The starting design is an antibody Fv, made of a VH and a VL chain, set against a RidA family protein from Bacillales. Residues are numbered sequentially along each chain, not by an antibody scheme.

Target: MRKVINTENTPNAVGPYSDAVRVGNLLVCGGQGPIDPVTQRVYSGEFEQEVRITMNNLKAAVEAGGSSMENLVKVNVYLTDINDFESFGKVYREFFKDRYNMPTRVLCQVAGLWGGIRVEVEALAYVED

Starting design: VH: QVQLQQSGAELVRPGTSVKVSCKASGYNFKDLIIQWIKQRPGQGLEWIGVIFEGYNLIDYNANFKGKATLTADKSSSIVYMQLSSLTSDDSAVYFCARIPRAGQSEFDYWGQGTTLTVSS VL: DVVMTQTPLSLPVSLGDQASISCSSSQSLLSLNGDNFLHWYLQKPGQSPKLLIYKASNRASGVPDRFSGSGSGTYFTLKISRVEAEDLGVYFCSQISLTSSTFGGGTKLEIK

Here is the predicted structure of the unmutated complex.
């Protein structure tokens, strides 16, 4: 069964796509960026704060889909500057309780992201019955 | 309905600290975004900072870094603002106010205000 | 930081007059979804501010229809079609975000 997930706890999609889609026990979360959840504008400031907002937006979408950060299967991380790797990692690990129970991850530098943002993340999550 | 109840007026000496509380009711505390605002007599509104427990996020106006400290007690649904090293410039009314998220019904709730008087 | 500039600072009126208050912002307040995150408040003496208009044009609950807001991007207007005694006080425009909020300097609406 396929179910579209949209939530008031994350910024609404800015284009023709959904926050997440659930198929059975799999939740496919769309890309999340540093979008201010109060104003739905791009937050641009300290990089670590951009990551914190991004990761919290992802967490909100995951929870709205009936999953949790502990049930993430895979995370894809897109940076516009690979030198932000350590700053990203510092904030990223705050969202996981068990160092040995983390999702798989790909992190790469891309040529650019929409809206001039410097970080975007997407994820796959498991939804328990 | 949402209500924000602030602690009562404070009369304090310069150089001391004070802690003002803001108790929230009628909403899930994790979903609350609480800002603090200063208003000196006859003057406008000045933003102090924000606390959003659901995002584990606290942020401050640069003018209040080192002056104000925001904390929360999830079990009691209370947000606190501590002001340190008080001077007469800190004499003001202080408000806590809820910030709604973009998708929420749009009314903003303010506490009744807490008057702080710092007298030598 | 977003700077909010409000005019006029003082607006003397007679009861029944139309009143108009302007607010501009140093940055666009337009969201990705097309909403303008500009809000109007009224503060009466000895009280906390009360929300009148949210997202530029939406009246808050209980606000009479003589209040209207308009504008987009960087320029916004609050209008009162027929001023009543209960409308007197100081009006503030504000942009409110997760990481900062800023307020216009206020407009005192008073009887001339």
């Amino acid at each position: 069964m396929r179910k579209v997930i949209n939530t008031e706890n994350t910024p609404n999609a800015v284009g023709p796509y959904s926050d997440a889609v659930r198929v059975g026990n799999l939740l496919v979360c769309g890309g999340q960026g540093p979008i201010d959840p109060v104003t739905q504008r791009v937050y641009s400031g300290e990089f670590e704060q951009e990551v914190r907002i991004t990761m919290n937006n992802l967490k909100a979408a995951v929870e709205a889909g009936g999953s949790s950060m502990e049930n993430l299967v895979k995370v894809n991380v897109y940076l516009t500057d690979i030198n932000d790797f350590e700053s990203f990692g510092k904030v990223y690990r705050e969202f996981f309780k068990d160092r040995y129970n983390m999702p798989t991850r790909v992190l790469c530098q891309v040529a650019g992201l929409w809206g001039g943002i410097r970080v975007e993340v997407e994820a796959l999550a498991y939804v328990e019955d | 309905q949402v209500q924000l109840q602030q602690s009562g007026a404070e009369l304090v000496r310069p150089g001391t600290s004070v802690k003002v509380s803001c108790k929230a009711s009628g909403y899930n505390f994790k979903d609350l975004i609480i800002q603090w605002i200063k208003q000196r007599p006859g003057q406008g509104l000045e933003w102090i900072g924000v606390i959003f427990e659901g995002y584990n996020l606290i942020d401050y106006n640069a003018n209040f870094k080192g002056k104000a400290t925001l904390t929360a007690d999830k079990s009691s649904s209370i947000v606190y603002m501590q002001l340190s090293s008080l001077t007469s410039d800190d004499s003001a009314v202080y408000f806590c106010a809820r910030i709604p998220r973009a998708g929420q019904s749009e009314f903003d709730y303010w506490g009744q205000g807490t008057t702080l008087t710092v007298s030598s | 930081d977003v700077v909010m500039t409000q005019t006029p600072l003082s607006l003397p009126v007679s009861l029944g007059d139309q009143a108009s208050i302007s607010c501009s912002s140093s940055q666009s307040l337009l969201s990705l979804n097309g909403d303008n995150f500009l809000h109007w408040y009224l503060q009466k003496p000895g009280q906390s501010p009360k929300l009148l208009i949210y997202k530029a044009s939406n009246r808050a609950s209980g606000v009479p229809d003589r209040f209207s807001g308009s504008g987009s991007g960087t320029y916004f207007t609050l209008k009162i079609s027929r001023v009543e005694a209960e409308d007197l006080g100081v009006y503030f425009c504000s942009q409110i975000s997760l990481t900062s909020s800023t307020f216009g300097g206020g407009t005192k609406l008073e009887i001339k």

All structures and outcomes here are computed, and none has been measured.

The Fv sits mainly on the target loop running from I35 to Y43. VL L98 covers target P37 and V38 and hydrogen-bonds to D36 through its backbone, while VL L32 rests against target V14, I35, Q40 and W114. VH A102 makes a backbone hydrogen bond with target P37. Beside this loop, VH Y55 reaches a target helix at N56 and N57. Each step is compared with the parent, the best design so far.

The first step combines VH Y55->N with VL N33->L, and the predicted effect is negative. The tyrosine lay against target P37 and N56 and hydrogen-bonded to N56 and N57, whereas asparagine only grazes K59 and A60. VL L33 trades a hydrogen bond to target Q40 for nonpolar contact with N12, V14 and Q40. Losing the ring is a plausible cause, though either change could contribute.

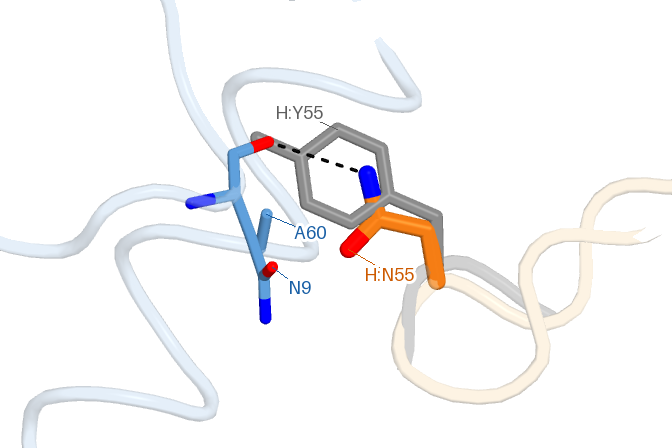
VH Y55->N near target N9 and A60, with the old binder overlaid on the new pose, the old side chain gray, the new one orange and target residues blue. Only one of the repeated predictions is pictured each time, with dashes for its possible hydrogen bonds; the text counts only contacts that most of the models share.

VH L57->F with VL L30->V comes out ahead in the prediction. Leucine 57 only skimmed the target helix, but phenylalanine settles against target Y43, Q49 and I53, where a broad ring suits the aromatic and aliphatic surface. VL position 30 stays marginal to target R41. The ring is the likelier source of the gain, which comes despite a lost hydrogen bond from VH D59 to target Q49. Both changes enter the parent.

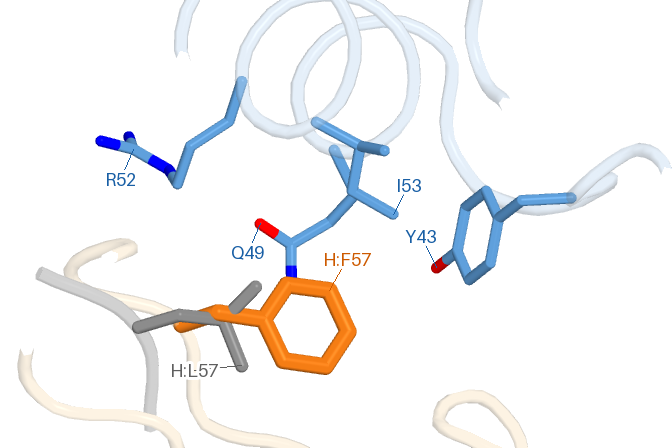
VH L57->F with target Y43, Q49, R52 and I53.

On its own, VL T99->S is predicted to strengthen binding, and it is kept. Serine retains the hydroxyl and drops a methyl group. Both residues touch target Y43, so the contacts do not explain the gain.

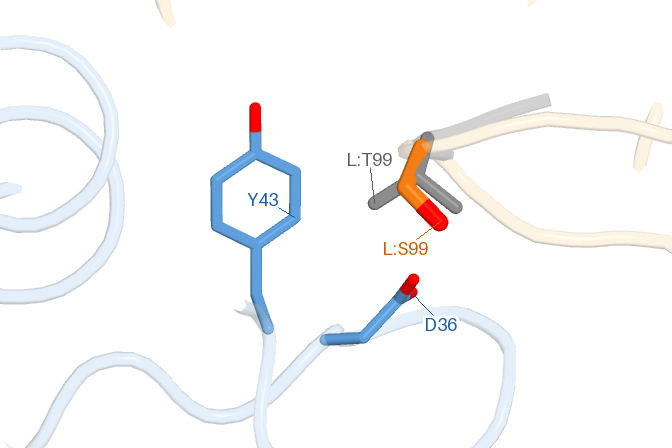
VL T99->S with target D36 and Y43.

Next, VH D59->Y with VL L98->W is expected to reduce affinity sharply. In the parent, VH D59 now hydrogen-bonds to target Y43, and VL L98 fits against target D36, P37 and V38. The variant cannot be placed reliably, so its contacts are unknown. The large rings may crowd this part of the interface.

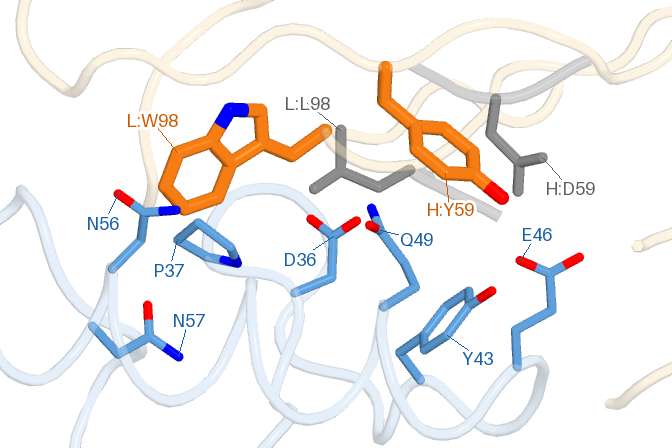
VL L98->W and VH D59->Y with target D36, P37, Y43, E46, Q49, N56 and N57.

Pairing VH F57->L with VH R101->P has a negative predicted effect. Leucine keeps contact with target Q49 and I53 but gives up Y43 and R52, which the ring reaches in the parent. VH position 101 only brushes target P37 and V38 before and after. This supports a ring at 57, although proline could also be distorting CDR-H3.

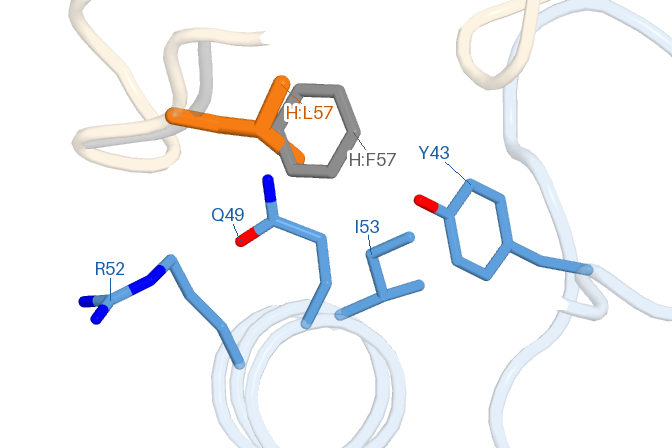
VH F57->L with target Y43, Q49, R52 and I53.

With VL S97->N and VL S99->F, the design comes out far behind in the prediction. Position 97 remains at the fringe of the target loop. VL F99 extends its contacts from target Y43 to D36, P37 and I53, but VH F57 loses Y43 and R52, and VH I58 loses its backbone hydrogen bond to target Q49. The new ring seems to compete with CDR-H2 for space, so added contacts in one place can cost contacts in another.

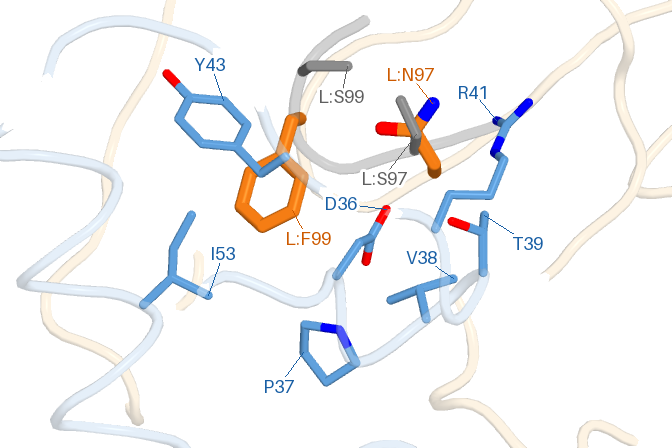
VL S99->F and S97->N with target D36, P37, V38, T39, R41, Y43 and I53.

VH F52->L together with VL S97->W is predicted to weaken binding greatly. VH position 52 has little contact with target P37 in either form. The tryptophan leans on target R41, a reasonable partner for an aromatic face, but VL S31 shifts from target Q40 to R41 and VL F37 loses target V38. The added bulk may displace CDR-L1.

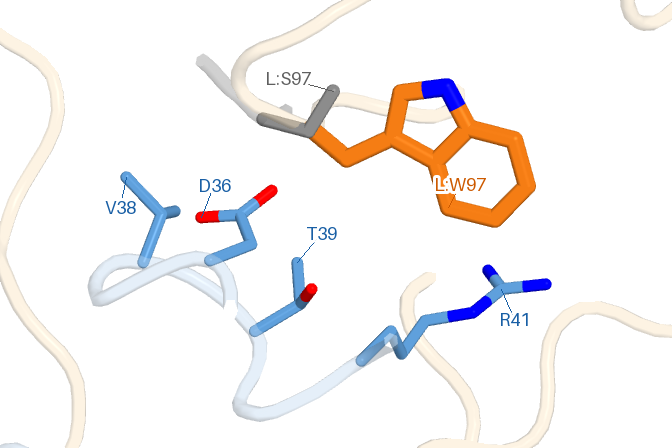
VL S97->W with target D36, V38, T39 and R41.

For VH N56->Q with VL L98->P, the predicted effect is strongly negative. VH position 56 stays peripheral, near target R52. Proline has no backbone NH to donate, and VL position 98 loses both its hydrogen bond to target D36 and its contact with P37. That probably accounts for much of the drop.

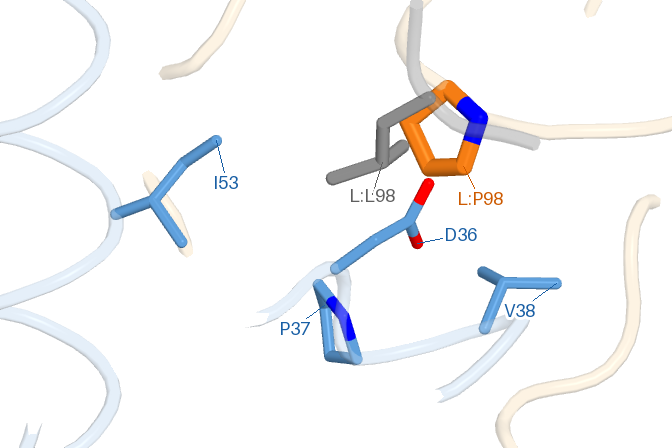
VL L98->P with target D36, P37, V38 and I53.

The single change VL F37->Q is expected to reduce affinity. The phenylalanine covered target V38 and T39, while glutamine keeps only T39 and hydrogen-bonds to its backbone. CDR-H3 also rearranges, with VH G103 replacing A102 as the backbone partner of target P37. The new polar contact apparently does not make up for these shifts.

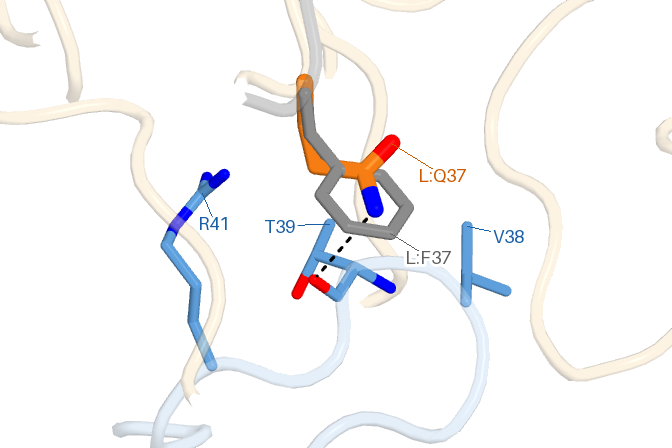
VL F37->Q with target V38, T39 and R41.

VH Y55->W with VL F37->V is expected to enhance affinity. Like tyrosine, tryptophan lies across target P37, I53 and N56 and keeps the backbone hydrogen bond to N56, though the bond to N57 goes. Its larger face may cover this patch better. VL V37 touches only target T39, so losing V38 here is tolerable, at least in this pairing. Neither change can take sole credit, and both join the parent.

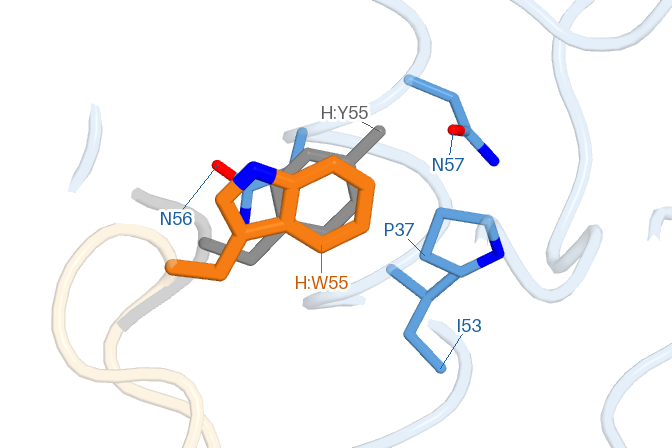
VH Y55->W with target P37, I53, N56 and N57.

Taken alone, VH W55->I comes out behind in the prediction. Isoleucine holds on to target N56 but no longer reaches P37 or I53. Nearby, VH N56 and F57 both lose target R52, and CDR-H3 shifts its backbone bonds. Being hydrophobic appears insufficient here, since it takes a broad ring to span the target's loop and helix.

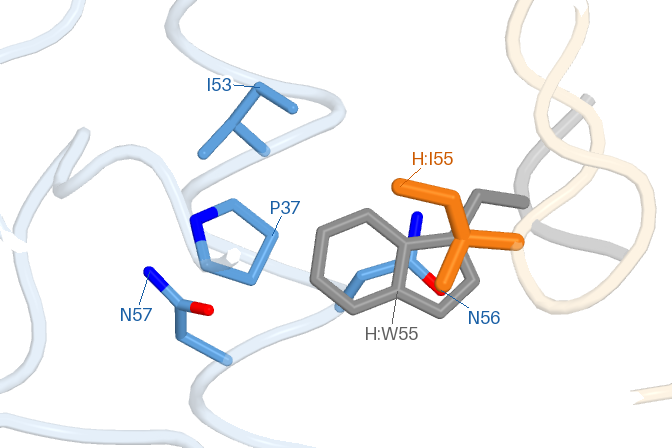
VH W55->I with target P37, I53, N56 and N57.

VL S97->Y with VL L98->I is predicted to weaken binding by a wide margin. The tyrosine adds contact with target T39 and R41, including a hydrogen bond to R41. Isoleucine retains target D36, P37 and V38 but loses Y43, which leucine reaches in this parent. Branching close to the backbone may fit poorly at 98, or the ring at 97 may strain the loop; the contacts do not settle which.

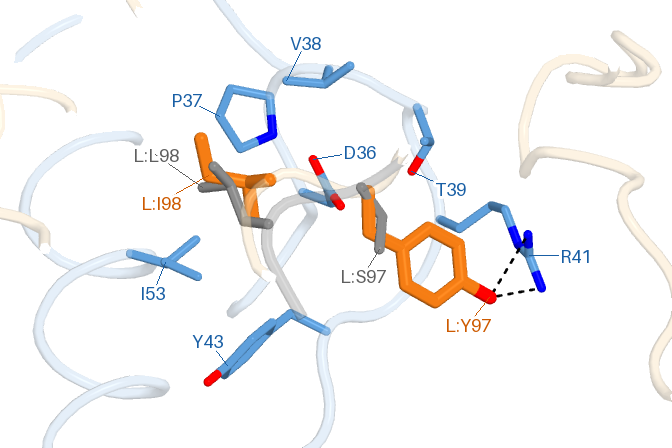
VL L98->I and S97->Y with target D36, P37, V38, T39, R41, Y43 and I53.

VL L98->T, with no other change, has a large negative predicted effect. Threonine keeps the backbone bond to target D36 and adds a side-chain bond to it, but leaves P37, V38 and Y43. Even a new salt bridge from VH R101 to target E8 does not compensate. Leucine's nonpolar reach seems to matter more than these polar gains.

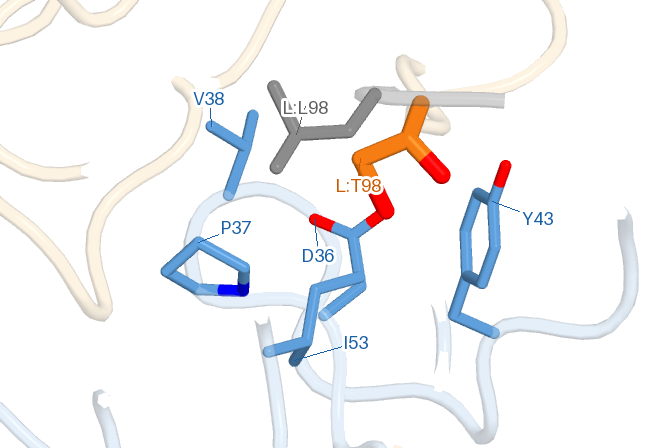
VL L98->T with target D36, P37, V38, Y43 and I53.

Another single change, VH I33->G, comes out far behind in the prediction. The isoleucine itself makes only glancing contact with target V38, and glycine has no lasting contact. However, VL L98 slips off target D36, V38 and Y43 toward I53. VH I33 probably supports the shape of the binding site, a role its direct contacts conceal.

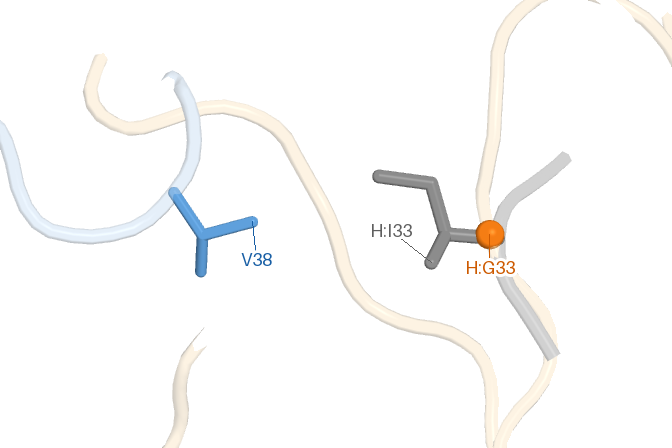
VH I33->G with target V38.

VH D59->I with VL S97->I is expected to reduce affinity severely. Isoleucine cannot reproduce the aspartate's hydrogen bond to target Y43, and at VL 97 it adds bulk beside target D36, V38 and T39. The modelled arrangement is too uncertain to interpret, as it was when VH D59 was replaced earlier, also in a pair.

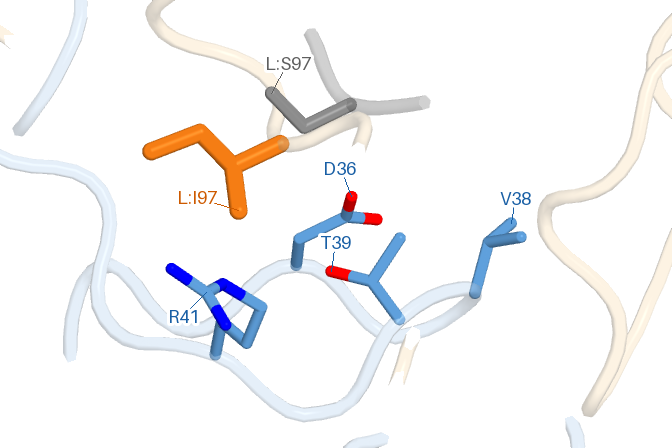
VL S97->I with target D36, V38, T39 and R41.

For VH W55->E with VH I58->N, the predicted effect is heavily negative. Glutamate keeps target N56 but abandons P37 and I53, nonpolar residues that suit a charge poorly. VH position 58 retains its backbone bond to target Q49, while VH N56 loses target R52 and VL L98 loses target Y43. The missing ring is again a likely cause, though the asparagine may add to the loss.

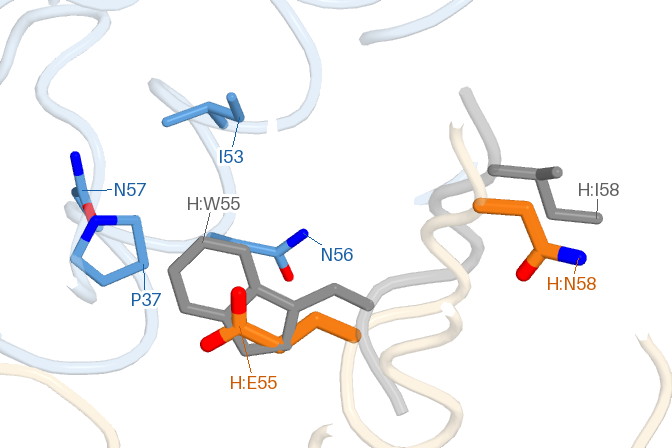
VH W55->E and I58->N with target P37, I53, N56 and N57.

The best design overall carries VH Y55->W and L57->F, with VL L30->V, F37->V and T99->S. It comes out far ahead of the start in the prediction, and its interface is modelled with confidence.

Final design: VH: QVQLQQSGAELVRPGTSVKVSCKASGYNFKDLIIQWIKQRPGQGLEWIGVIFEGWNFIDYNANFKGKATLTADKSSSIVYMQLSSLTSDDSAVYFCARIPRAGQSEFDYWGQGTTLTVSS VL: DVVMTQTPLSLPVSLGDQASISCSSSQSLVSLNGDNVLHWYLQKPGQSPKLLIYKASNRASGVPDRFSGSGSGTYFTLKISRVEAEDLGVYFCSQISLSSSTFGGGTKLEIK

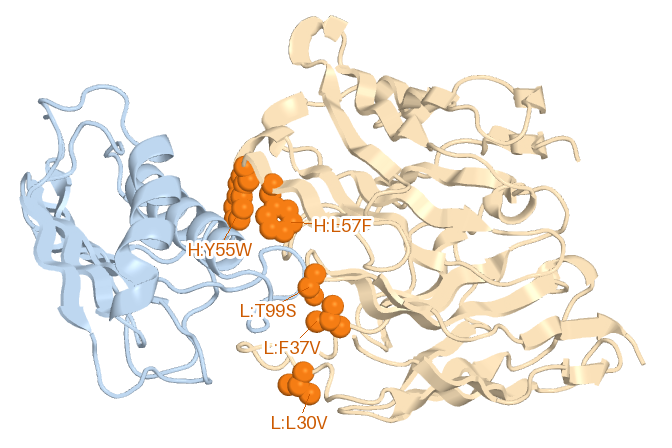
The whole final complex, with the target pale blue, the binder pale orange and the side chains that differ from the start as orange spheres.

The predictions favor a binder that covers the target's D36 to Y43 loop and the neighboring helix together. They favor a broad aromatic at VH 55, across target P37, I53 and N56, and phenylalanine at VH 57, against target Y43, Q49, R52 and I53. At VL 98 they favor leucine, with its backbone bond to target D36 and its side chain over P37, V38 and Y43, apparently supported by VH I33. Serine is preferred at VL 99. Serine at VL 97 and aspartate at VH 59 also look worth keeping, though both were replaced only alongside other changes. VL L32 and VH A102 supply backbone bonds to target Q40 and P37.

The predictions argue against non-aromatic residues at VH 55, bulk in CDR-L3, glutamine at VL 37 and glycine at VH 33. Above all, they discourage giving up close nonpolar fit around target P37 in exchange for extra polar contacts.